The starting design was a nanobody set against a largely helical face of its target, a DinB family protein from Flavobacterium. All structures and binding effects described here were model predictions, and experiments might show otherwise.

Target sequence: MNRQGAVGALLDIYEQTISDLKNVIKDISDNDLTKILDKKTTNEDCRSIQTILTHVVSSGYSYAISIHNYKENNVERPEKILRLTIAEYLNDLTDVFAFTENVFKEIKDDELEQPVNSLKMQTSWGQCYDIEQITEHAIVHILRHKRQIERMKRDKL

Starting nanobody: QVQLVETGGGLVQAGGSLRLSCAASGNIDDFYRMGWYRQAPGKQRELVAAIFSRDDENYADSVQGRFTISRDNAKNAVYLQMNSLTPEDTAVYFCNARDFAYRYLVVIEDYWGQGTQVTVSS

The predicted pose of the binder on its target:
């Protein structure tokens, strides 16, 4: 279903990106989910498909909550959860998109861009984002980790 | 305050069927996801099945093809049809509903029923 406007276009792309990741992981066994596949990485979030998926879900909530808190009262991110099954991660990915969609119900197309840097969201990693920029970042973040999981499936499973 | 009440549990022989029902005191259309979880003695609660507001369904591998989740908005209820039961399906089954909450700095709010026992004898 195609949503309307610039917000709708971002959400349609985001939803498709979530769906593409779900399709990549749906045939991974629960046993393979927890295997440590990259023992040499310094990034704890990238050692297994399990830790990558927890990181993707947690980051998705962080991006949506940043948008919400920019406009509204402060809301805290849910605690990270390591799941033991792929089915739980399929739920988590659907859940984080549903939450993101709900945050965007209050956002109009003309609120996506903020031309004044001092009024943008300040991130802990040194970037200043408006709503459009953080949403684009969220989408690319999923795509990067989908690519990473695809490589793990091809090369190490 | 949302209340969820499970019914339909009981004792059944392996190979048999049961249908669990979850009645809600609130409007189930307000929840973006409802589902069934189960907990066997000494084990963690695990996902069995979920149904989303857009009628997408998701199942644990161990029940795929044997269990079916469904929703009836007119009756304000969610069902779990369980076929081809085995002793490994023995557990307390909990109904769950999930919505968004902003009141307590919590992103997502879960509601749980009290559970219904399913026992599958060999």
């Amino acid at each position: 279903m195609n949503r309307q406007g610039a917000v709708g276009a971002l959400l349609d792309i985001y939803e498709q990106t979530i769906s593409d990741l779900k399709n990549v992981i749906k045939d991974i066994s629960d046993n393979d989910l927890t295997k440590i596949l990259d023992k040499k990485t310094t990034n704890e979030d990238c050692r297994s498909i399990q830790t990558i998926l927890t990181h993707v879900v947690s980051s998705g909530y962080s991006y949506a909550i940043s948008i919400h808190n920019y406009k509204e009262n402060n809301v805290e991110r849910p605690e990270k959860i390591l799941r033991l099954t792929i089915a739980e991660y399929l739920n988590d990915l659907t859940d984080v998109f549903a939450f993101t969609e709900n945050v965007f119900k209050e956002i109009k197309d003309d609120e996506l861009e903020q031309p004044v840097n001092s009024l943008k969201m300040q991130t802990s990693w040194g970037q200043c984002y408006d709503i459009e920029q953080i949403t684009e970042h969220a989408i690319v973040h999923i795509l990067r980790h989908k690519r990473q999981i695809e490589r793990m499936k091809r090369d190490k499973l | 305050q949302v209340q969820l009440v499970e019914t339909g549990g009981g004792l059944v022989q392996a190979g048999g069927s049961l249908r669990l029902s979850c009645a809600a005191s609130g409007n189930i259309d307000d929840f973006y996801r409802m589902g069934w979880y189960r907990q066997a003695p000494g084990k963690q609660r695990e996902l069995v099945a979920a149904i989303f507001s857009r009628d997408d369904e998701n199942y644990a591998d161990s029940v795929q093809g044997r269990f079916t989740i469904s929703r009836d908005n007119a009756k304000n209820a969610v069902y779990l049809q369980m076929n081809s039961l085995t002793p490994e399906d023995t557990a307390v089954y909990f109904c769950n509903a999930r919505d968004f909450a902003y009141r307590y700095l919590v992103v997502i709010e879960d509601y749980w029923g009290q559970g219904t026992q399913v026992t599958v004898s060999s």

Residues were numbered sequentially along each chain, not by an antibody scheme. The binder's CDR3 laid F100, Y102, V107 and I108 across a mostly nonpolar patch that included target Y61, I65, H68 and F99. Binder Y32, R33 and R98 converged on target D95. In CDR2, F52 and N58 met target N91, while R54 formed salt bridges with target E15 and E101. This design was the first baseline, the best so far on which each trial was built.

In trial 1, the L105->F variant's predicted affinity for the target decreased sharply. Binder L105, in CDR3, had rested against target loop residues N74 and E76. With phenylalanine there, no reliable binding arrangement emerged. The rigid ring may have been too bulky for this polar loop, though no contacts were available to confirm it.

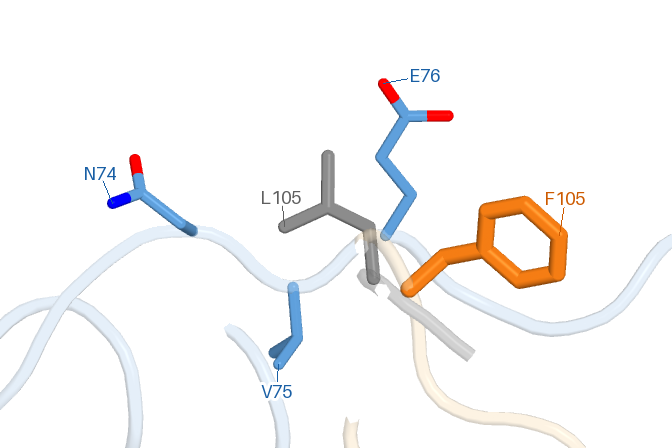
L105->F beside target N74, V75 and E76, with the old side chain in gray, the new one in orange and target residues in blue. Only one of the repeated predictions is pictured each time, with dashes for its possible hydrogen bonds; the text goes by what most predictions agree on, which may be fewer bonds.

Once R54->G + Y102->F was made in trial 2, the binder was predicted to grip far more loosely than the baseline. Glycine removed the charge that had paired with target E15 and E101. Phenylalanine removed the hydroxyl from binder Y102, which had packed against target H68 and F99 and hydrogen-bonded to N102. The variant could not be placed with confidence, and the two edits could not be judged separately.

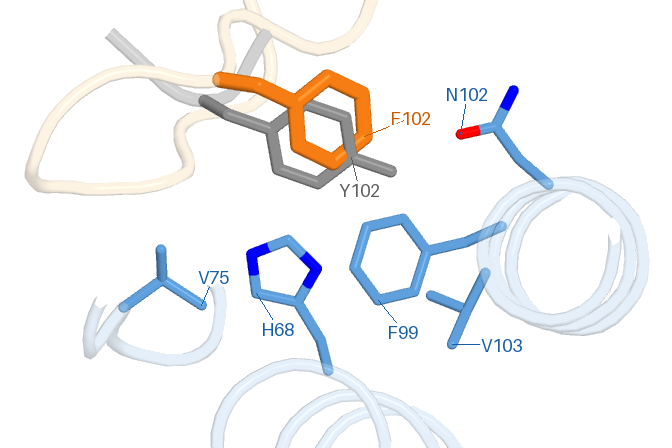
Y102->F with target H68, V75, F99, N102 and V103.

For the Y59->N + F100->N variant of trial 3, the predicted strength of binding shrank greatly. Binder Y59, in CDR2, had only grazed target A87, whereas F100 had covered target A98, F99 and N102. Again the position on the target was uncertain. A small amide was plausibly a poor substitute for the ring at 100, but losing Y59 might also have disturbed the nanobody itself.

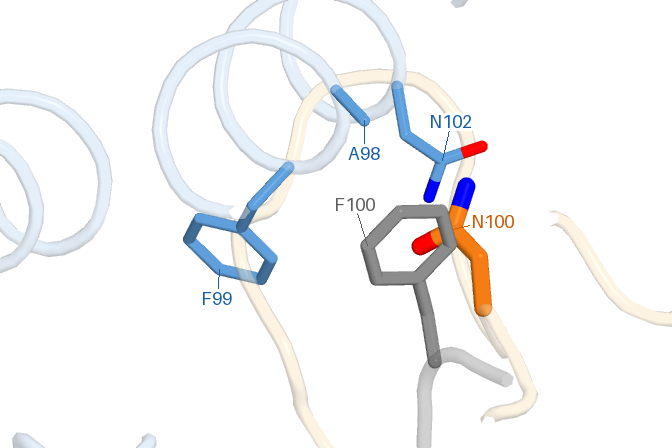
F100->N near target A98, F99 and N102, with the variant laid onto the earlier design's pose.

Trial 4 built I108->F from the baseline, and it was predicted to be much the stronger binder. Isoleucine had touched only target Y61, while phenylalanine kept that contact and reached D95 too. Binder Y32 gained a hydrogen bond to the backbone of target T94, although binder R33 lost its packing on D95 and binder F100 its packing on target F99. The broader ring probably filled the space beside Y61 more completely. This variant became the baseline.

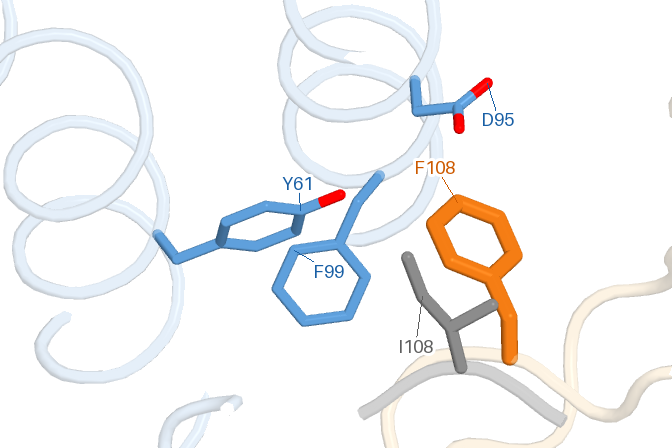
I108->F with target Y61, D95 and F99.

In trial 5, the F100->Y + F108->Y variant's computed affinity decreased. Each ring gained a hydroxyl. Binder Y100 hydrogen-bonded to the backbone of target A98 and packed on F99 and N102, while binder Y108 kept target Y61 but lost D95. Burying a hydroxyl costs favorable contact with water, and that cost may have outweighed the new bond at one site or both.

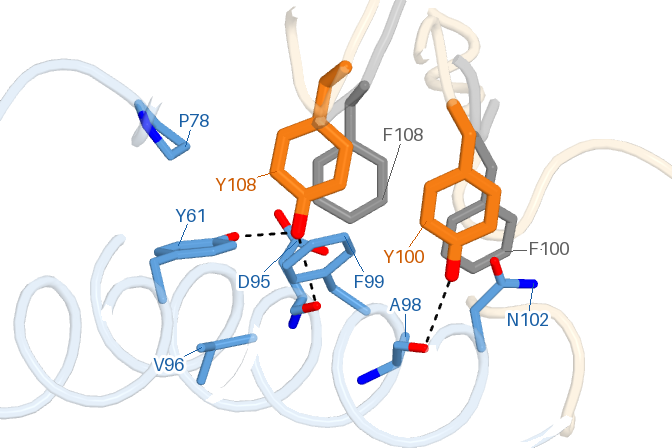
F100->Y + F108->Y among target Y61, P78, D95, V96, A98, F99 and N102.

With D56->E + Y102->L in trial 6, the binder was expected to grip more tightly than the baseline. In CDR2, D56 had made no lasting contact, but glutamate, one carbon longer, formed a salt bridge with target K22. Binder Y102 by then packed only on target H68, whereas leucine also met V75 and F99. Nearby, binder F100 regained target F99 and binder V107 packed on I65. Longer reach and a snugger nonpolar fit were both plausible contributors, and both edits were carried into the new baseline.

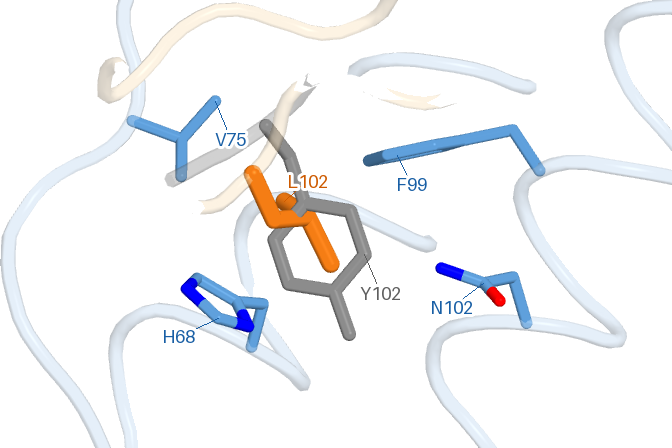
Y102->L with target H68, V75, F99 and N102.

For the F100->I variant of trial 7, the modelled strength of binding shrank. Isoleucine still touched target A98 and N102 but missed F99. Binder L102 also lost target V75, and binder F108 lost target F99. In this setting, the ring appeared to support the packing of its CDR3 neighbors as well as its own.

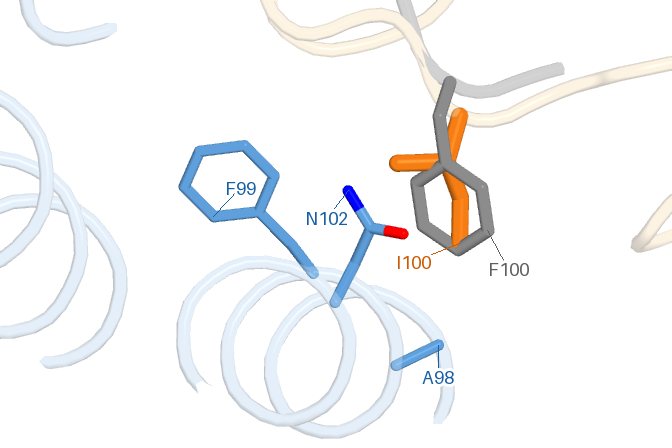
F100->I beside target A98, F99 and N102.

The F52->M variant of trial 8 was predicted to be a weaker binder than the baseline. Methionine packed on target N91 and T94 just as phenylalanine had, so the contacts did not explain the decline. A flat, rigid ring may have suited this helix surface better than a flexible chain.

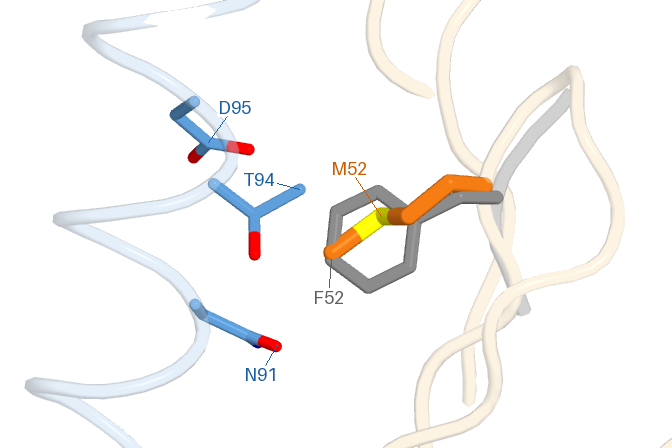
F52->M with target N91, T94 and D95.

In trial 9, the E56->D + N58->W variant's predicted affinity fell steeply. The shorter aspartate gave up the salt bridge to target K22. Tryptophan kept the hydrogen bond to the backbone of target A87, but replaced asparagine's bond to N91 with packing and lost L90. Binder L47, in the framework, came away from target A87 and E88, and binder F52 from N91, while binder L105 picked up target N73. The large ring probably crowded its neighbors off the helix, adding to the loss of the charge pair.

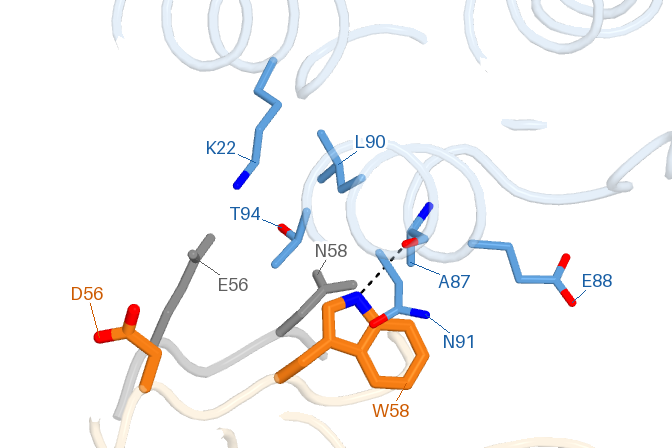
E56->D + N58->W with target K22, A87, E88, L90, N91 and T94.

Once V106->P + V107->P was made in trial 10, the modelled grip was looser than the baseline's. Binder V106 had merely brushed the target, and proline there packed on target V75, P78 and F99. Position 107, however, lost its hold on target Y61, I65, P78 and F99, and binder L102 left H68 and V75. New contacts from binder E56 to target T94 and binder D61 to target D30 did not compensate. Consecutive prolines restrict the backbone and may have reshaped CDR3.

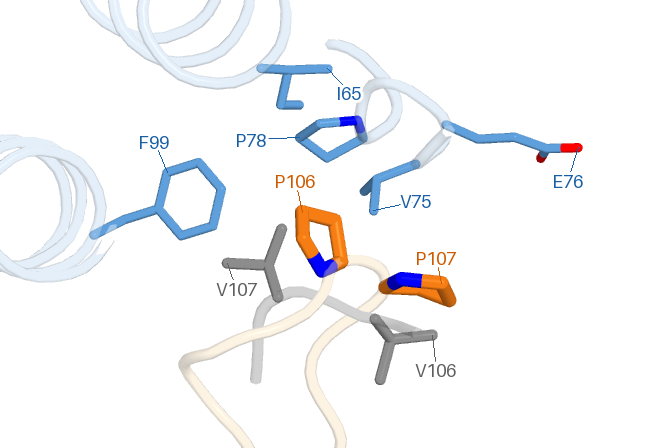
V106->P + V107->P near target I65, V75, E76, P78 and F99, with the old binder laid onto the new pose.

For the Y32->L + F100->I variant of trial 11, the predicted strength of binding persisted, and the baseline was kept. In CDR1, leucine preserved the packing on target D95 and A98 but lost tyrosine's hydrogen bonds to T94 and D95. Binder I100 this time touched target F99 and N102, and binder E56 gained contact with T94, while several contacts elsewhere lapsed. F100->I alone had been unfavorable, so its effect seemed to depend on context, in a way the contacts did not clearly explain.

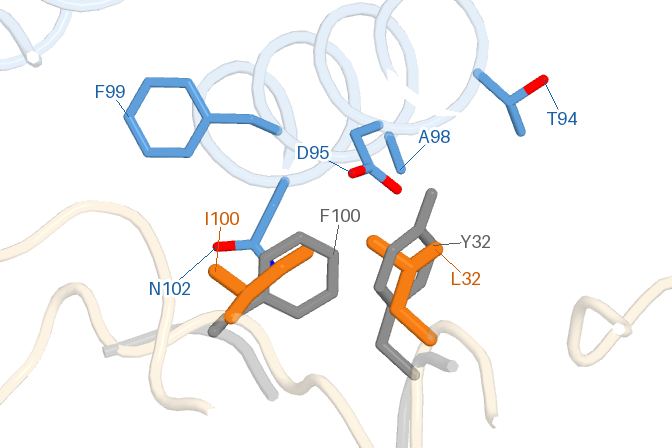
Y32->L + F100->I with target T94, D95, A98, F99 and N102.

Trial 12 built R54->V + R98->Y from the baseline, and it was computed to be much the weaker binder. Valine abandoned the salt bridges to target E15 and E101, and tyrosine, in CDR3, only skimmed target D95 and Y61. The contacts of binder L102 also shifted. Removing binder R54 ended its like-charge approach to target R3, but losing charge pairs at two acidic sites probably mattered more. Neither arginine's share was isolated.

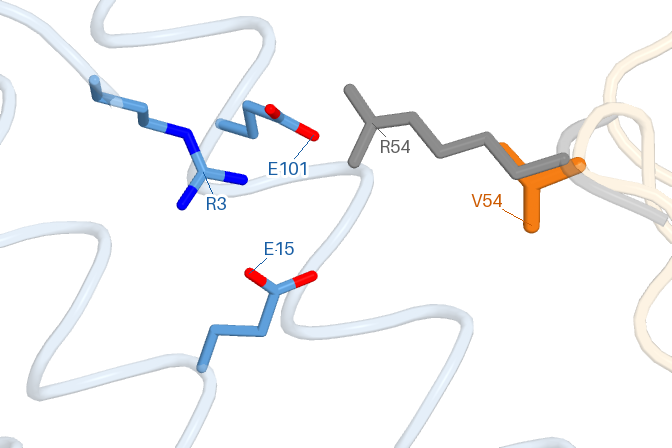
R54->V with target R3, E15 and E101.

In trial 13, the F52->I variant's predicted affinity decreased. Isoleucine held target T94 but no longer reached N91. Taken with the methionine result, this suggested that the site preferred an aromatic face, and that being nonpolar was not enough.

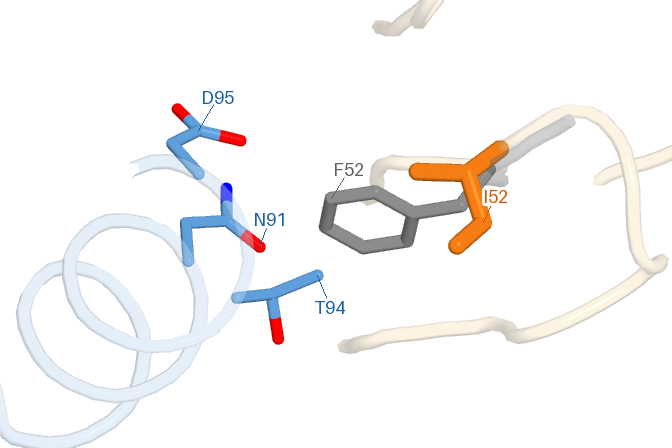
F52->I beside target N91, T94 and D95.

With Y32->N in trial 14, the binder was expected to grip about as tightly as the baseline, which stayed in place. Asparagine kept a hydrogen bond to target D95 but lost the bond to T94 and the packing on D95 and A98. Binder R33 gained packing on D95, while binder F108 lost target F99. The tyrosine ring appeared dispensable, perhaps because two arginines already engaged D95.

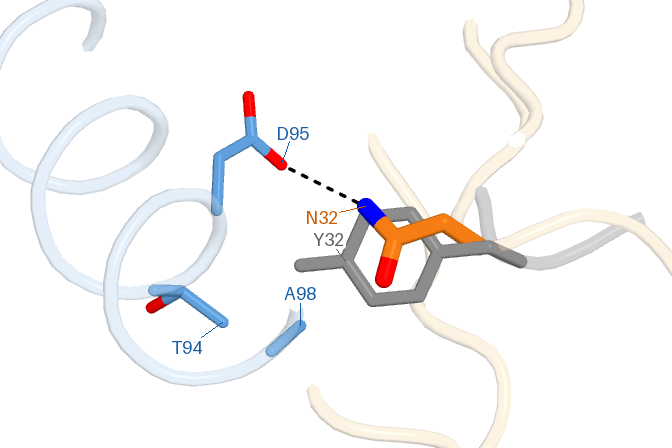
Y32->N with target T94, D95 and A98.

For the Y32->L + V107->P variant of trial 15, the modelled strength of binding persisted, leaving the baseline unchanged. Leucine again packed on target D95 and A98 without hydrogen bonds. Binder P107 retained target Y61, P78 and F99, losing only I65, and binder F100 slipped off target F99. Proline could thus be accommodated at 107, which suggested that the earlier setback arose from P106 or from the adjacent pair.

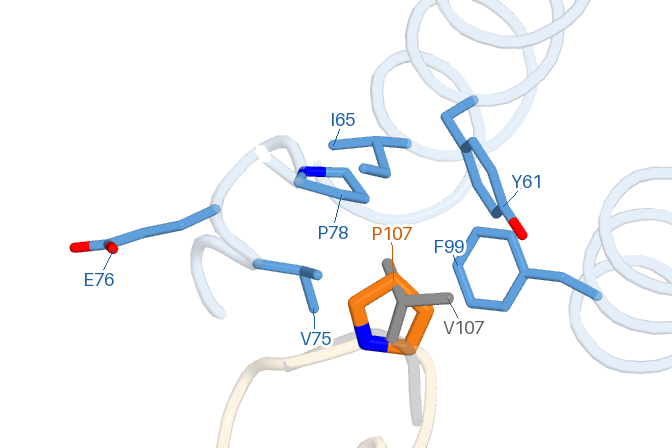
V107->P among target Y61, I65, V75, E76, P78 and F99.

The best design overall came from trial 6 and carried D56->E + Y102->L + I108->F. It had a confidently modelled interface and was predicted to bind far more strongly than the starting nanobody.

Final nanobody: QVQLVETGGGLVQAGGSLRLSCAASGNIDDFYRMGWYRQAPGKQRELVAAIFSRDEENYADSVQGRFTISRDNAKNAVYLQMNSLTPEDTAVYFCNARDFALRYLVVFEDYWGQGTQVTVSS

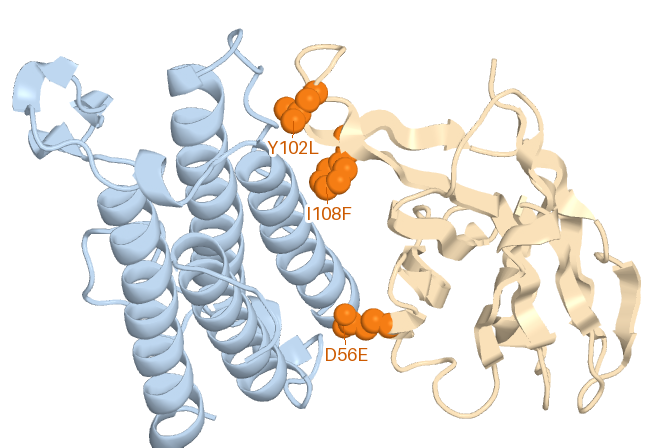
The whole final complex, with the target in pale blue, the binder in pale orange and the side chains that differ from the start as orange spheres.

The predictions favored a binder that covered the patch around target Y61 and F99 with closely fitted nonpolar side chains. Phenylalanine at binder position 108 gave the clearest single gain, supported by phenylalanine at 100, leucine at 102 and a compact residue at 107. A further ring at 52 suited target N91 and T94. Around this packing, the favored designs matched the target's charges, with arginine at 54 for E15 and E101, arginines at 33 and 98 for D95, and glutamate at 56 for K22, though none was tested alone. Binder position 32 was tolerant.

The predictions argued against phenylalanine at binder position 105 and against methionine or isoleucine at 52, and isoleucine at 100 was unfavorable by itself. On the less specific evidence of paired edits, they also discouraged removing the arginines at 54 and 98, placing tryptophan at 58, adding hydroxyls at both 100 and 108, and putting consecutive prolines at 106 and 107.